Side-chain replacements in a minibinder against a Methylosinus DUF3617 domain-containing protein

Target sequence: MKRMTFVTLALCAVVPAIAQERLEPGLWSVTPLLQGQPVGAATERCITAEEAKSANGDEKGIAAALSAENRKGKCTIKDLKLDGPRIRFSTVCQGMTMASDLTYAKTSYEGTMTMSGPGGDQQVIGTRGRRIGACP

Starting minibinder, 81 residues: SLEDYAERLAELVKRGKLREAVREVKRLRRAARRGELDDLSEEEVEFLFKKVFFVFMVLYIGKFGNAFDAVDEFEEVVEED

Predicted complex (target, then binder):
């Protein structure tokens, strides 16, 4: 009877830690868009590691961070969906609904927010962010 | 008229005076509830208030996509004396 002897090579596989950082903290330039065109001046914002928790990590962590940002309890968060770098959710605040669809690339992001307001108003707002440095 | 008030509010927004626009609709809402407006109903003023809230949210969400910071900023102005 033939015996097959397998030589087991112990491969030191570097398993990358599954820490999905969608949004790198730092100083960001943020531009709203209408119909693909910038509206107004871009604004600068320092995004801290704590603030970035609403984009970084897994679904449970992001849901917790979004809930923690609802400090005054004026909004309801629903329909949170993660698809790799893409985050979708809806926020209902004071009768206005905002459906967010954002895709992150660590030092940039882009996407849309579809806002539904009074009198059947609807506005699709594009957004782009780009990290431009460290916070002051 | 509703159109006249809406145009003035839109001008404040265009000049980057979002907090002033919120203060103005807050003032109008108070005046309407006291019966002190001749040319706008309370329903029309509530519509203007919600429109200013909508525009406020649009501009802050566009900056980072964070509705909660925008709501907190809006409520800070609404809660002023």
């Amino acid at each position: 009877m033939k015996r097959m002897t397998f030589v087991t090579l112990a491969l030191c596989a570097v398993v990358p830690a599954i820490a999905q950082e969608r949004l790198e903290p730092g100083l960001w330039s943020v531009t709203p868009l209408l119909q693909g065109q910038p509206v107004g001046a871009a604004t600068e914002r320092c995004i801290t590691a704590e603030e970035a928790k609403s984009a970084n990590g897994d679904e449970k962590g992001i849901a917790a961070a979004l809930s923690a940002e609802n400090r005054k309890g004026k909004c309801t968060i629903k329909d949170l969906k993660l698809d790799g770098p893409r985050i979708r959710f809806s926020t209902v605040c004071q009768g206005m609904t905002m459906a967010s669809d954002l895709t992150y690339a660590k030092t940039s992001y882009e996407g849309t927010m579809t806002m539904s307001g009074p009198g059947g108003d609807q506005q699709v707002i594009g957004t782009r962010g780009r990290r431009i440095g460290a916070c002051p | 008229s509703l159109e006249d008030y809406a145009e003035r509010l839109a001008e404040l927004v265009k000049r980057g005076k979002l907090r002033e626009a919120v203060r103005e609709v807050k003032r109008l809402r108070r005046a309407a509830r006291r019966g002190e407006l001749d040319d706008l109903s309370e329903e029309e003023v509530e519509f203007l208030f919600k429109k200013v809230f909508f525009v406020f949210m649009v501009l802050y969400i566009g900056k980072f996509g964070n509705a909660f910071d925008a709501v907190d900023e809006f409520e800070e102005v609404v809660e002023e004396d």

The site on the target, a DUF3617 domain-containing protein from Methylosinus, was a stretch of strands bearing M96, M98, M113, M115 and I125, bordered by polar residues including E69, N70, K72 and D121. The binder faced it with helices 3 and 4. All structures and binding effects described here were computed rather than measured, and may be mistaken. Each variant was made from, and compared with, the best design at that point, called the parent sequence.

Predicted binding after F68R was greatly reduced. In helix 4 of the parent sequence, F68 lay against target E69, N70, I77 and T91. The variant could not be placed reliably on the target, but arginine probably suited this position poorly because it put a flexible, charged group where a flat, nonpolar ring had been.

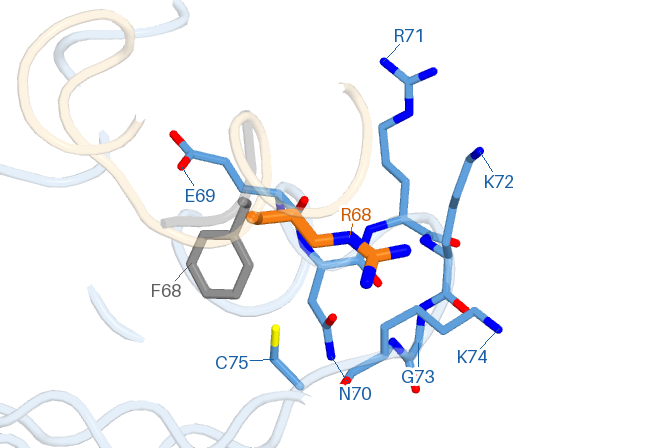
F68R laid onto the parent pose near target E69, N70, R71 and K72, with the old side chain gray, the new one orange and target residues blue. These views use one predicted model apiece and draw its polar contacts as dashes; the text counts only contacts that most of the models share.

All told, the variant with F64Y and F68Y was predicted to bind more weakly. Binder F64, in helix 3, had only grazed target V30 and R45, whereas F68 had been well seated. Each replacement kept the ring and added a hydroxyl, which is costly to bury without a partner. No dependable pose emerged, and the two effects could not be separated.

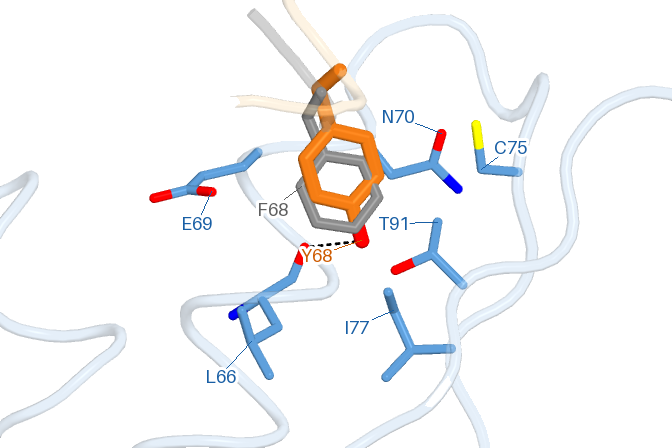
F68Y among target L66, E69, N70, C75, I77 and T91.

Introducing K63M and N66H gave a decline in computed binding. Binder K63, in helix 3, had brushed target T43, and loop residue N66 had formed a hydrogen bond to target E69. Removing the charge or disturbing that bond may have mattered, but the variant's placement was too uncertain to tell.

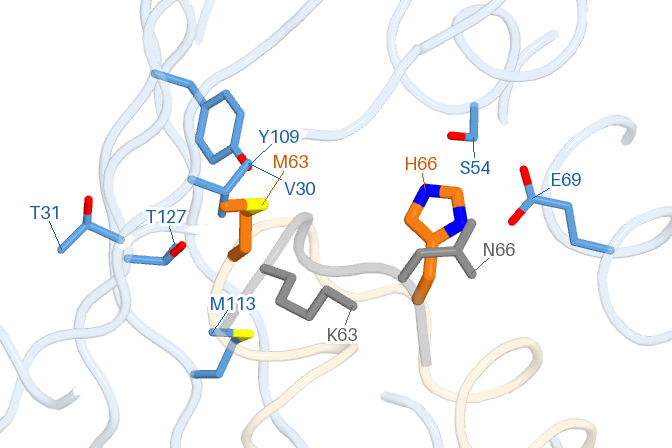
K63M and N66H laid onto the parent pose, with target residues including V30, T31 and E69.

F53S was expected to weaken the complex. Binder F53, in helix 3, had covered target C93, Q94 and M96. The serine variant had no well-defined binding mode, and its short, polar side chain presumably could not cover the same sulfur-rich surface.

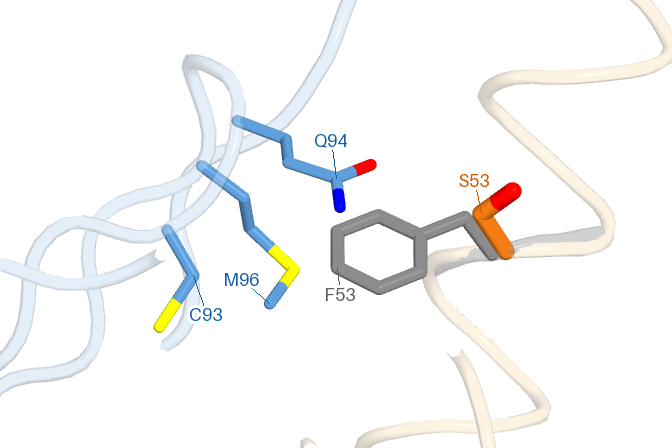
F53S laid onto the parent pose beside target C93, Q94 and M96.

For the M57Q variant, modelled binding was far worse. Binder M57, in helix 3, had rested on target M96 and M115. Glutamine is similar in length, so the likely difficulty was polarity: its amide needs hydrogen bonds that methionine side chains supply poorly. Its own contacts could not be assigned.

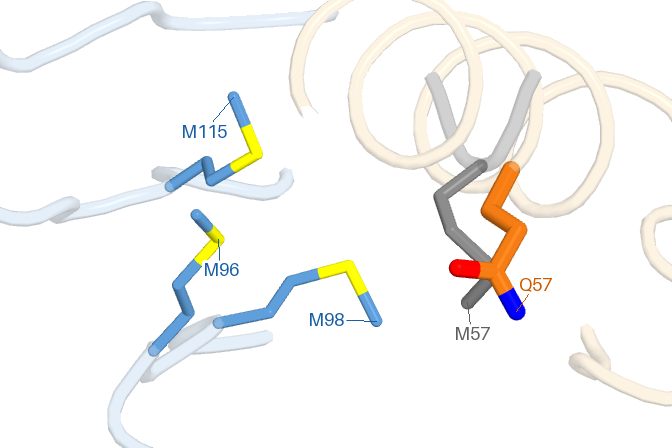
M57Q with target M96, M98 and M115.

After I61E and N66A, predicted binding was reduced. Binder I61, in helix 3, had met target M98 and M113, unfavorable neighbors for a carboxylate, and alanine lacks the amide that binder N66 could offer target E69. Either replacement could have contributed, and no reliable complex was obtained.

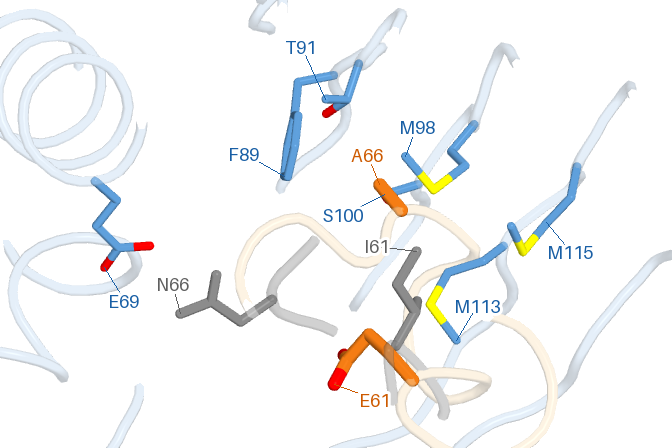
I61E and N66A laid onto the parent pose, with target residues including E69, M98 and M113.

Overall, the variant with F64P and E79W was predicted to bind much more weakly. Binder F64 had made little contact, but proline lacks a backbone amide hydrogen and may have distorted helix 3. Tryptophan, in helix 4, could not replace the salt bridge from binder E79 to target K72. The pose was unresolved, as was each replacement's share of the loss.

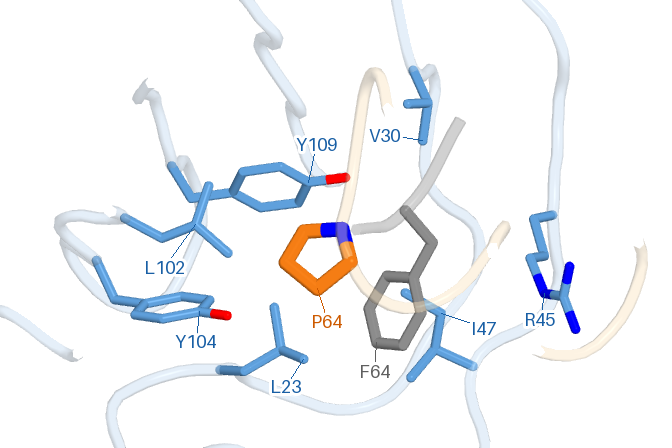
F64P laid onto the parent pose, with target residues including V30, R45 and I47.

Introducing F54R and I61N lowered computed binding. Binder F54, in helix 3, had lain across target M96, M115, G117 and Q123, while I61 had touched target M98 and M113. Both replacements put polar groups where hydrophobic ones had faced methionines, a plausible joint cause, although the variant's orientation remained uncertain.

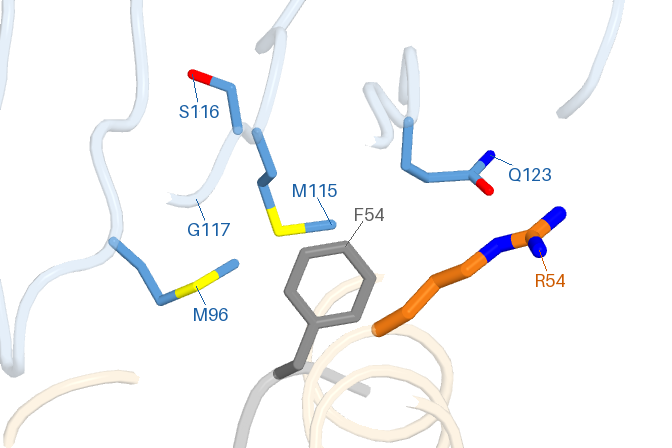
F54R with target M96, M115, S116, G117 and Q123.

Together, F54V and M57H were expected to weaken the complex greatly. Both original binder residues had contacted target M96 and M115. Valine offers less surface than phenylalanine, and histidine is more polar and less pliable than methionine, so this shared packing probably suffered. There was no trustworthy pose to confirm it.

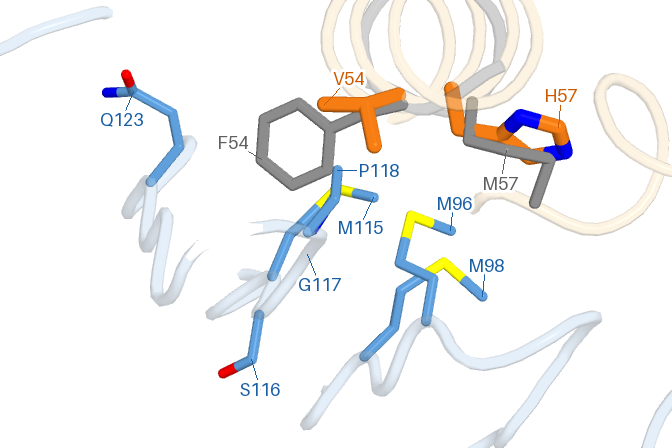
F54V and M57H laid onto the parent pose, with target residues including M96, M98 and M115.

For the V58F variant, modelled binding was better. Binder V58, in helix 3, had contacted target M115 and I125. Phenylalanine kept both and also reached target L34 and Q123, suggesting that the larger ring filled space valine had left open. V58F was carried forward into the parent sequence.

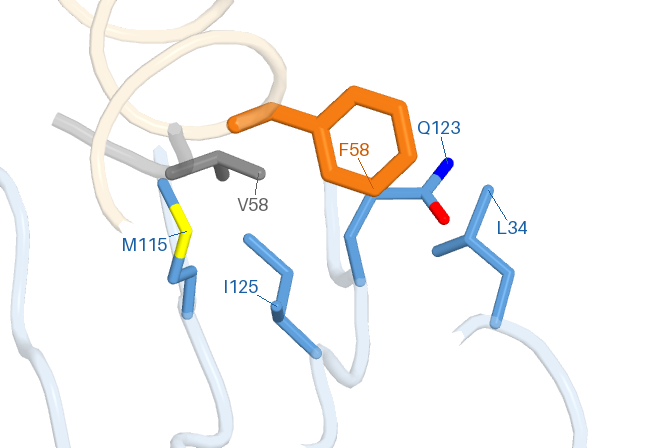
V58F with target L34, M115, Q123 and I125.

Predicted binding after F74Y was reduced. At this helix 4 position, both rings only skimmed target Q94, so the local contacts did not explain the result. Elsewhere, binder D69 came close to the similarly charged target E69, and binder E75 lost its packing against target K72, either of which may have contributed.

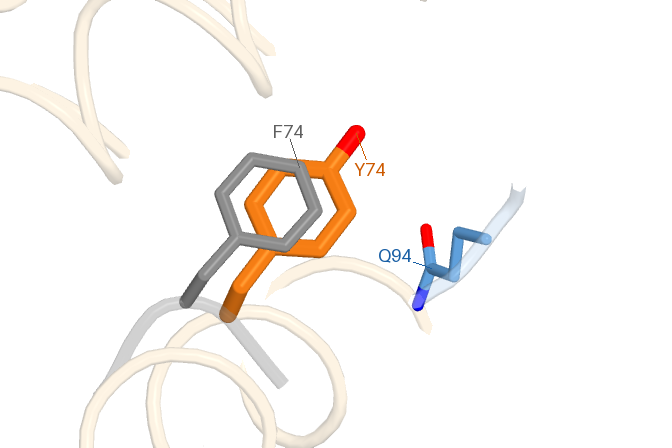
F74Y beside target Q94.

All told, the F47L variant was predicted to bind far more weakly. Binder F47, in helix 3, had rested against target P118, whereas leucine made no lasting contact. Binder E75 also stopped packing against target K72. Aromatic rings pair well with proline rings, which may be why another hydrophobic side chain was not enough.

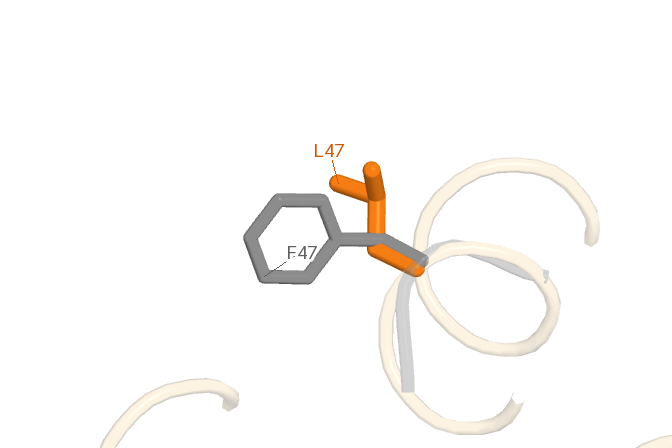
F47L with the parent binder laid onto the new pose and no target residue near enough to draw.

Introducing G62L gave an improvement in computed binding. Binder G62, in helix 3, had scarcely reached target V30, while leucine settled against target P32, L34 and I125. Binder K51 gained contact with target P118, although binder N66 lost its hydrogen bond to target E69. The added nonpolar packing probably helped, as may leucine's greater preference for helices. The parent sequence now carried V58F and G62L.

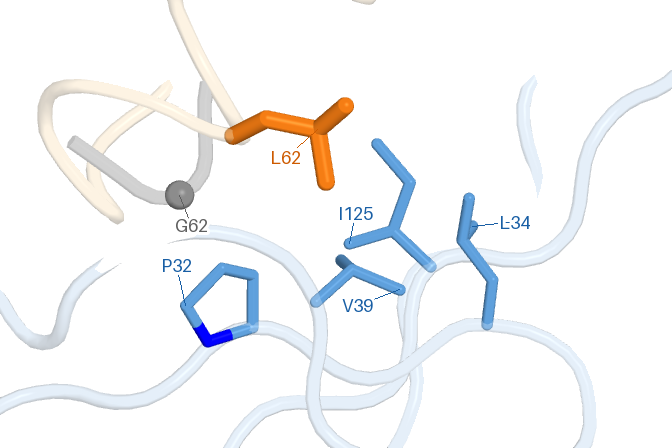
G62L with target P32, L34, V39 and I125.

F54S was expected to weaken the complex. In this parent sequence, F54 spanned target M96, M115 through P118, and D121 through Q123. Serine made only glancing contact with target M96, M115, G117 and P118, and binder K51 lost its packing on P118. The ring's broad coverage was the likely source of its value.

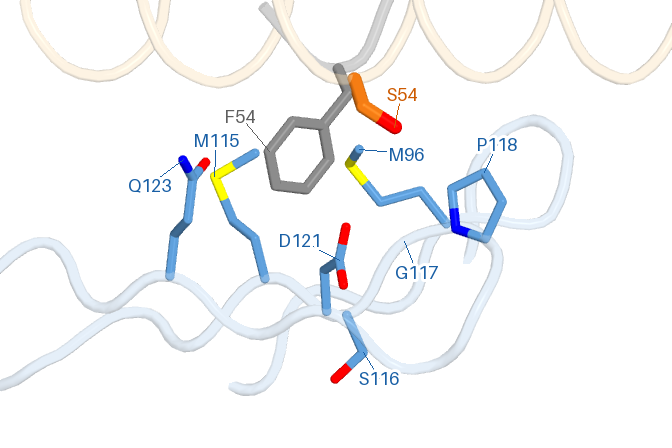
F54S with target residues including M96, M115, G117, P118 and Q123.

For the variant with A32V and K63Y, modelled binding was better. Binder position 32, in helix 2, had no persistent target contact before or after, and Y63 gave up the lysine's faint contact with target T43. Binder L62 newly reached target V39, but direct contacts explained neither replacement's role. Both joined V58F and G62L in the parent sequence.

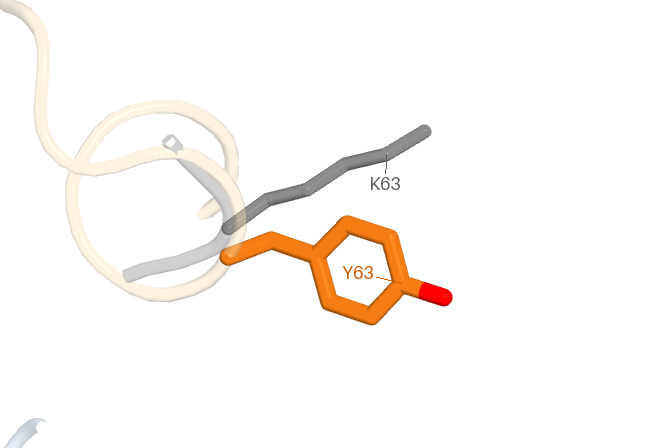
K63Y, with no target residue near enough to draw.

After F49K, predicted binding was sharply reduced. Binder F49, in helix 3, had only brushed target Q94, and lysine made no stable contact. The salt bridge from binder E79 to target K72 was also lost. So large an effect from so marginal a contact suggested that F49 might support the binder's own fold.

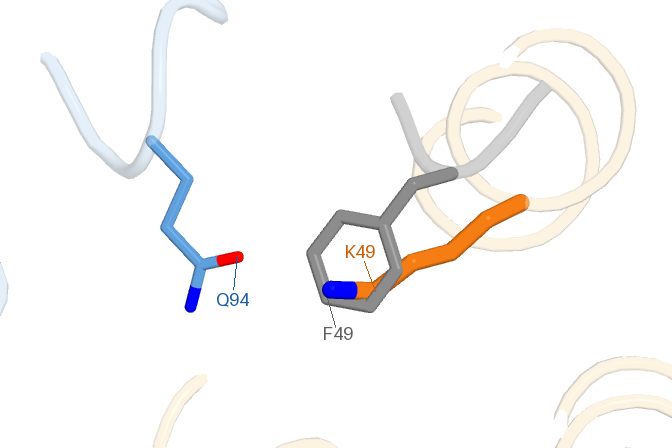
F49K beside target Q94.

On balance, the variant with F47Q and N66Y was predicted to bind more weakly. Binder N66 had by now only lightly touched target R45 and E69. Tyrosine lay against both and formed a hydrogen bond to E69, while binder D69 gained a salt bridge to target R45. However, Q47 lost the phenylalanine's contacts with target P118 and G119, and binder K50 and F54 also came away from P118. These losses apparently outweighed the gains, although N66Y was not examined alone.

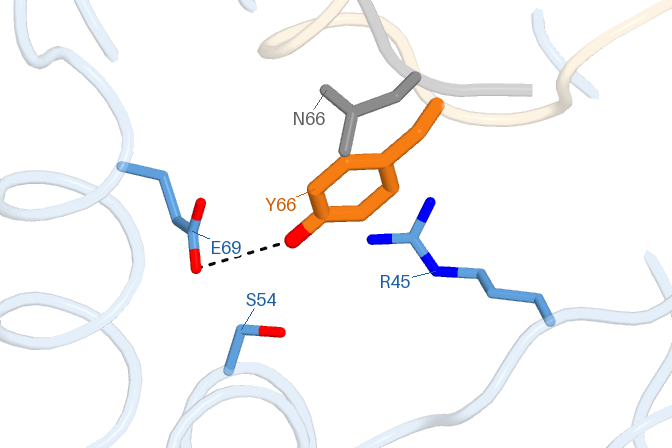
N66Y with target R45, S54 and E69.

Introducing Y63K gave no appreciable shift in computed binding. The restored lysine again grazed target T43, and binder L62 lost contact with target I125. Tyrosine at binder position 63 therefore seemed dispensable once V32 was present, leaving open an indirect contribution from A32V. The parent sequence kept Y63.

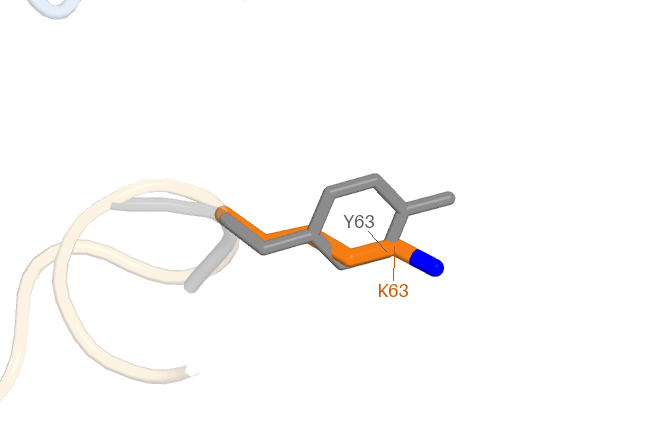
Y63K, with no target residue close enough to show.

F68S was expected to weaken the complex severely. The ring's packing against target E69, N70, I77 and T91 gave way to a hydrogen bond from serine to N70, and the binder shifted. Binder F53 and L62 lost contact with target Q94 and I125, respectively, and the salt bridge from binder D72 to target R71 broke. F68 thus appeared to help position the wider interface.

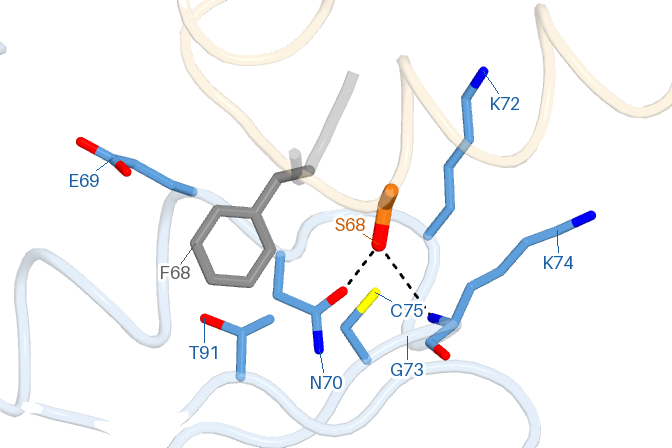
F68S with target residues including E69, N70, C75 and T91.

The best design overall carried A32V, V58F, G62L and K63Y. It was predicted to bind far better than the starting minibinder, and its interface was modelled with confidence.

Final sequence: SLEDYAERLAELVKRGKLREAVREVKRLRRAVRRGELDDLSEEEVEFLFKKVFFVFMFLYILYFGNAFDAVDEFEEVVEED

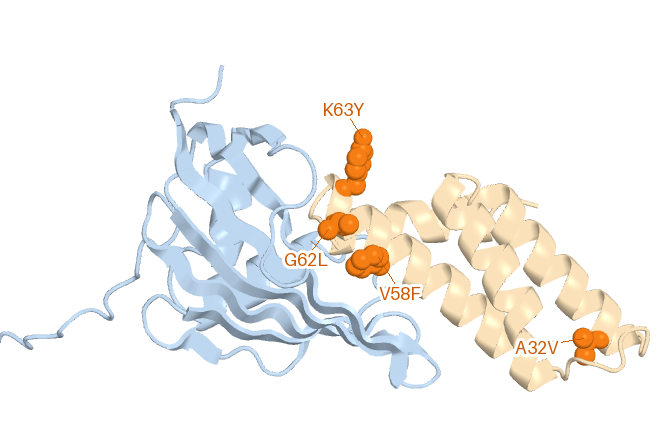
The whole final complex, with the target pale blue, the binder pale orange and the side chains that differ from the start as orange spheres.

The predictions favored a broad hydrophobic face on binder helix 3, laid across the target's methionine-rich strands. Phenylalanines at 53 and 54 and methionine at 57 carried this face, along with I61, which was replaced only in combination. Larger nonpolar side chains at 58 and 62, phenylalanine and leucine, extended it toward target L34 and I125. The predictions also strongly favored binder F47 against target P118 and binder F68 beside target I77 and T91. Around these contacts, the final model paired acidic residues of helix 4 with target R71 and K72, and binder K51 with target D121, although no variant isolated those salt bridges.

The replacements to avoid, by these predictions, were small, polar or charged side chains on the hydrophobic face or at binder position 68, and loss of the aromatic ring at 47. Sparse contact did not make a binder position free to vary: 63 accepted lysine or tyrosine, but phenylalanine was favored over lysine at 49 and even over tyrosine at 74.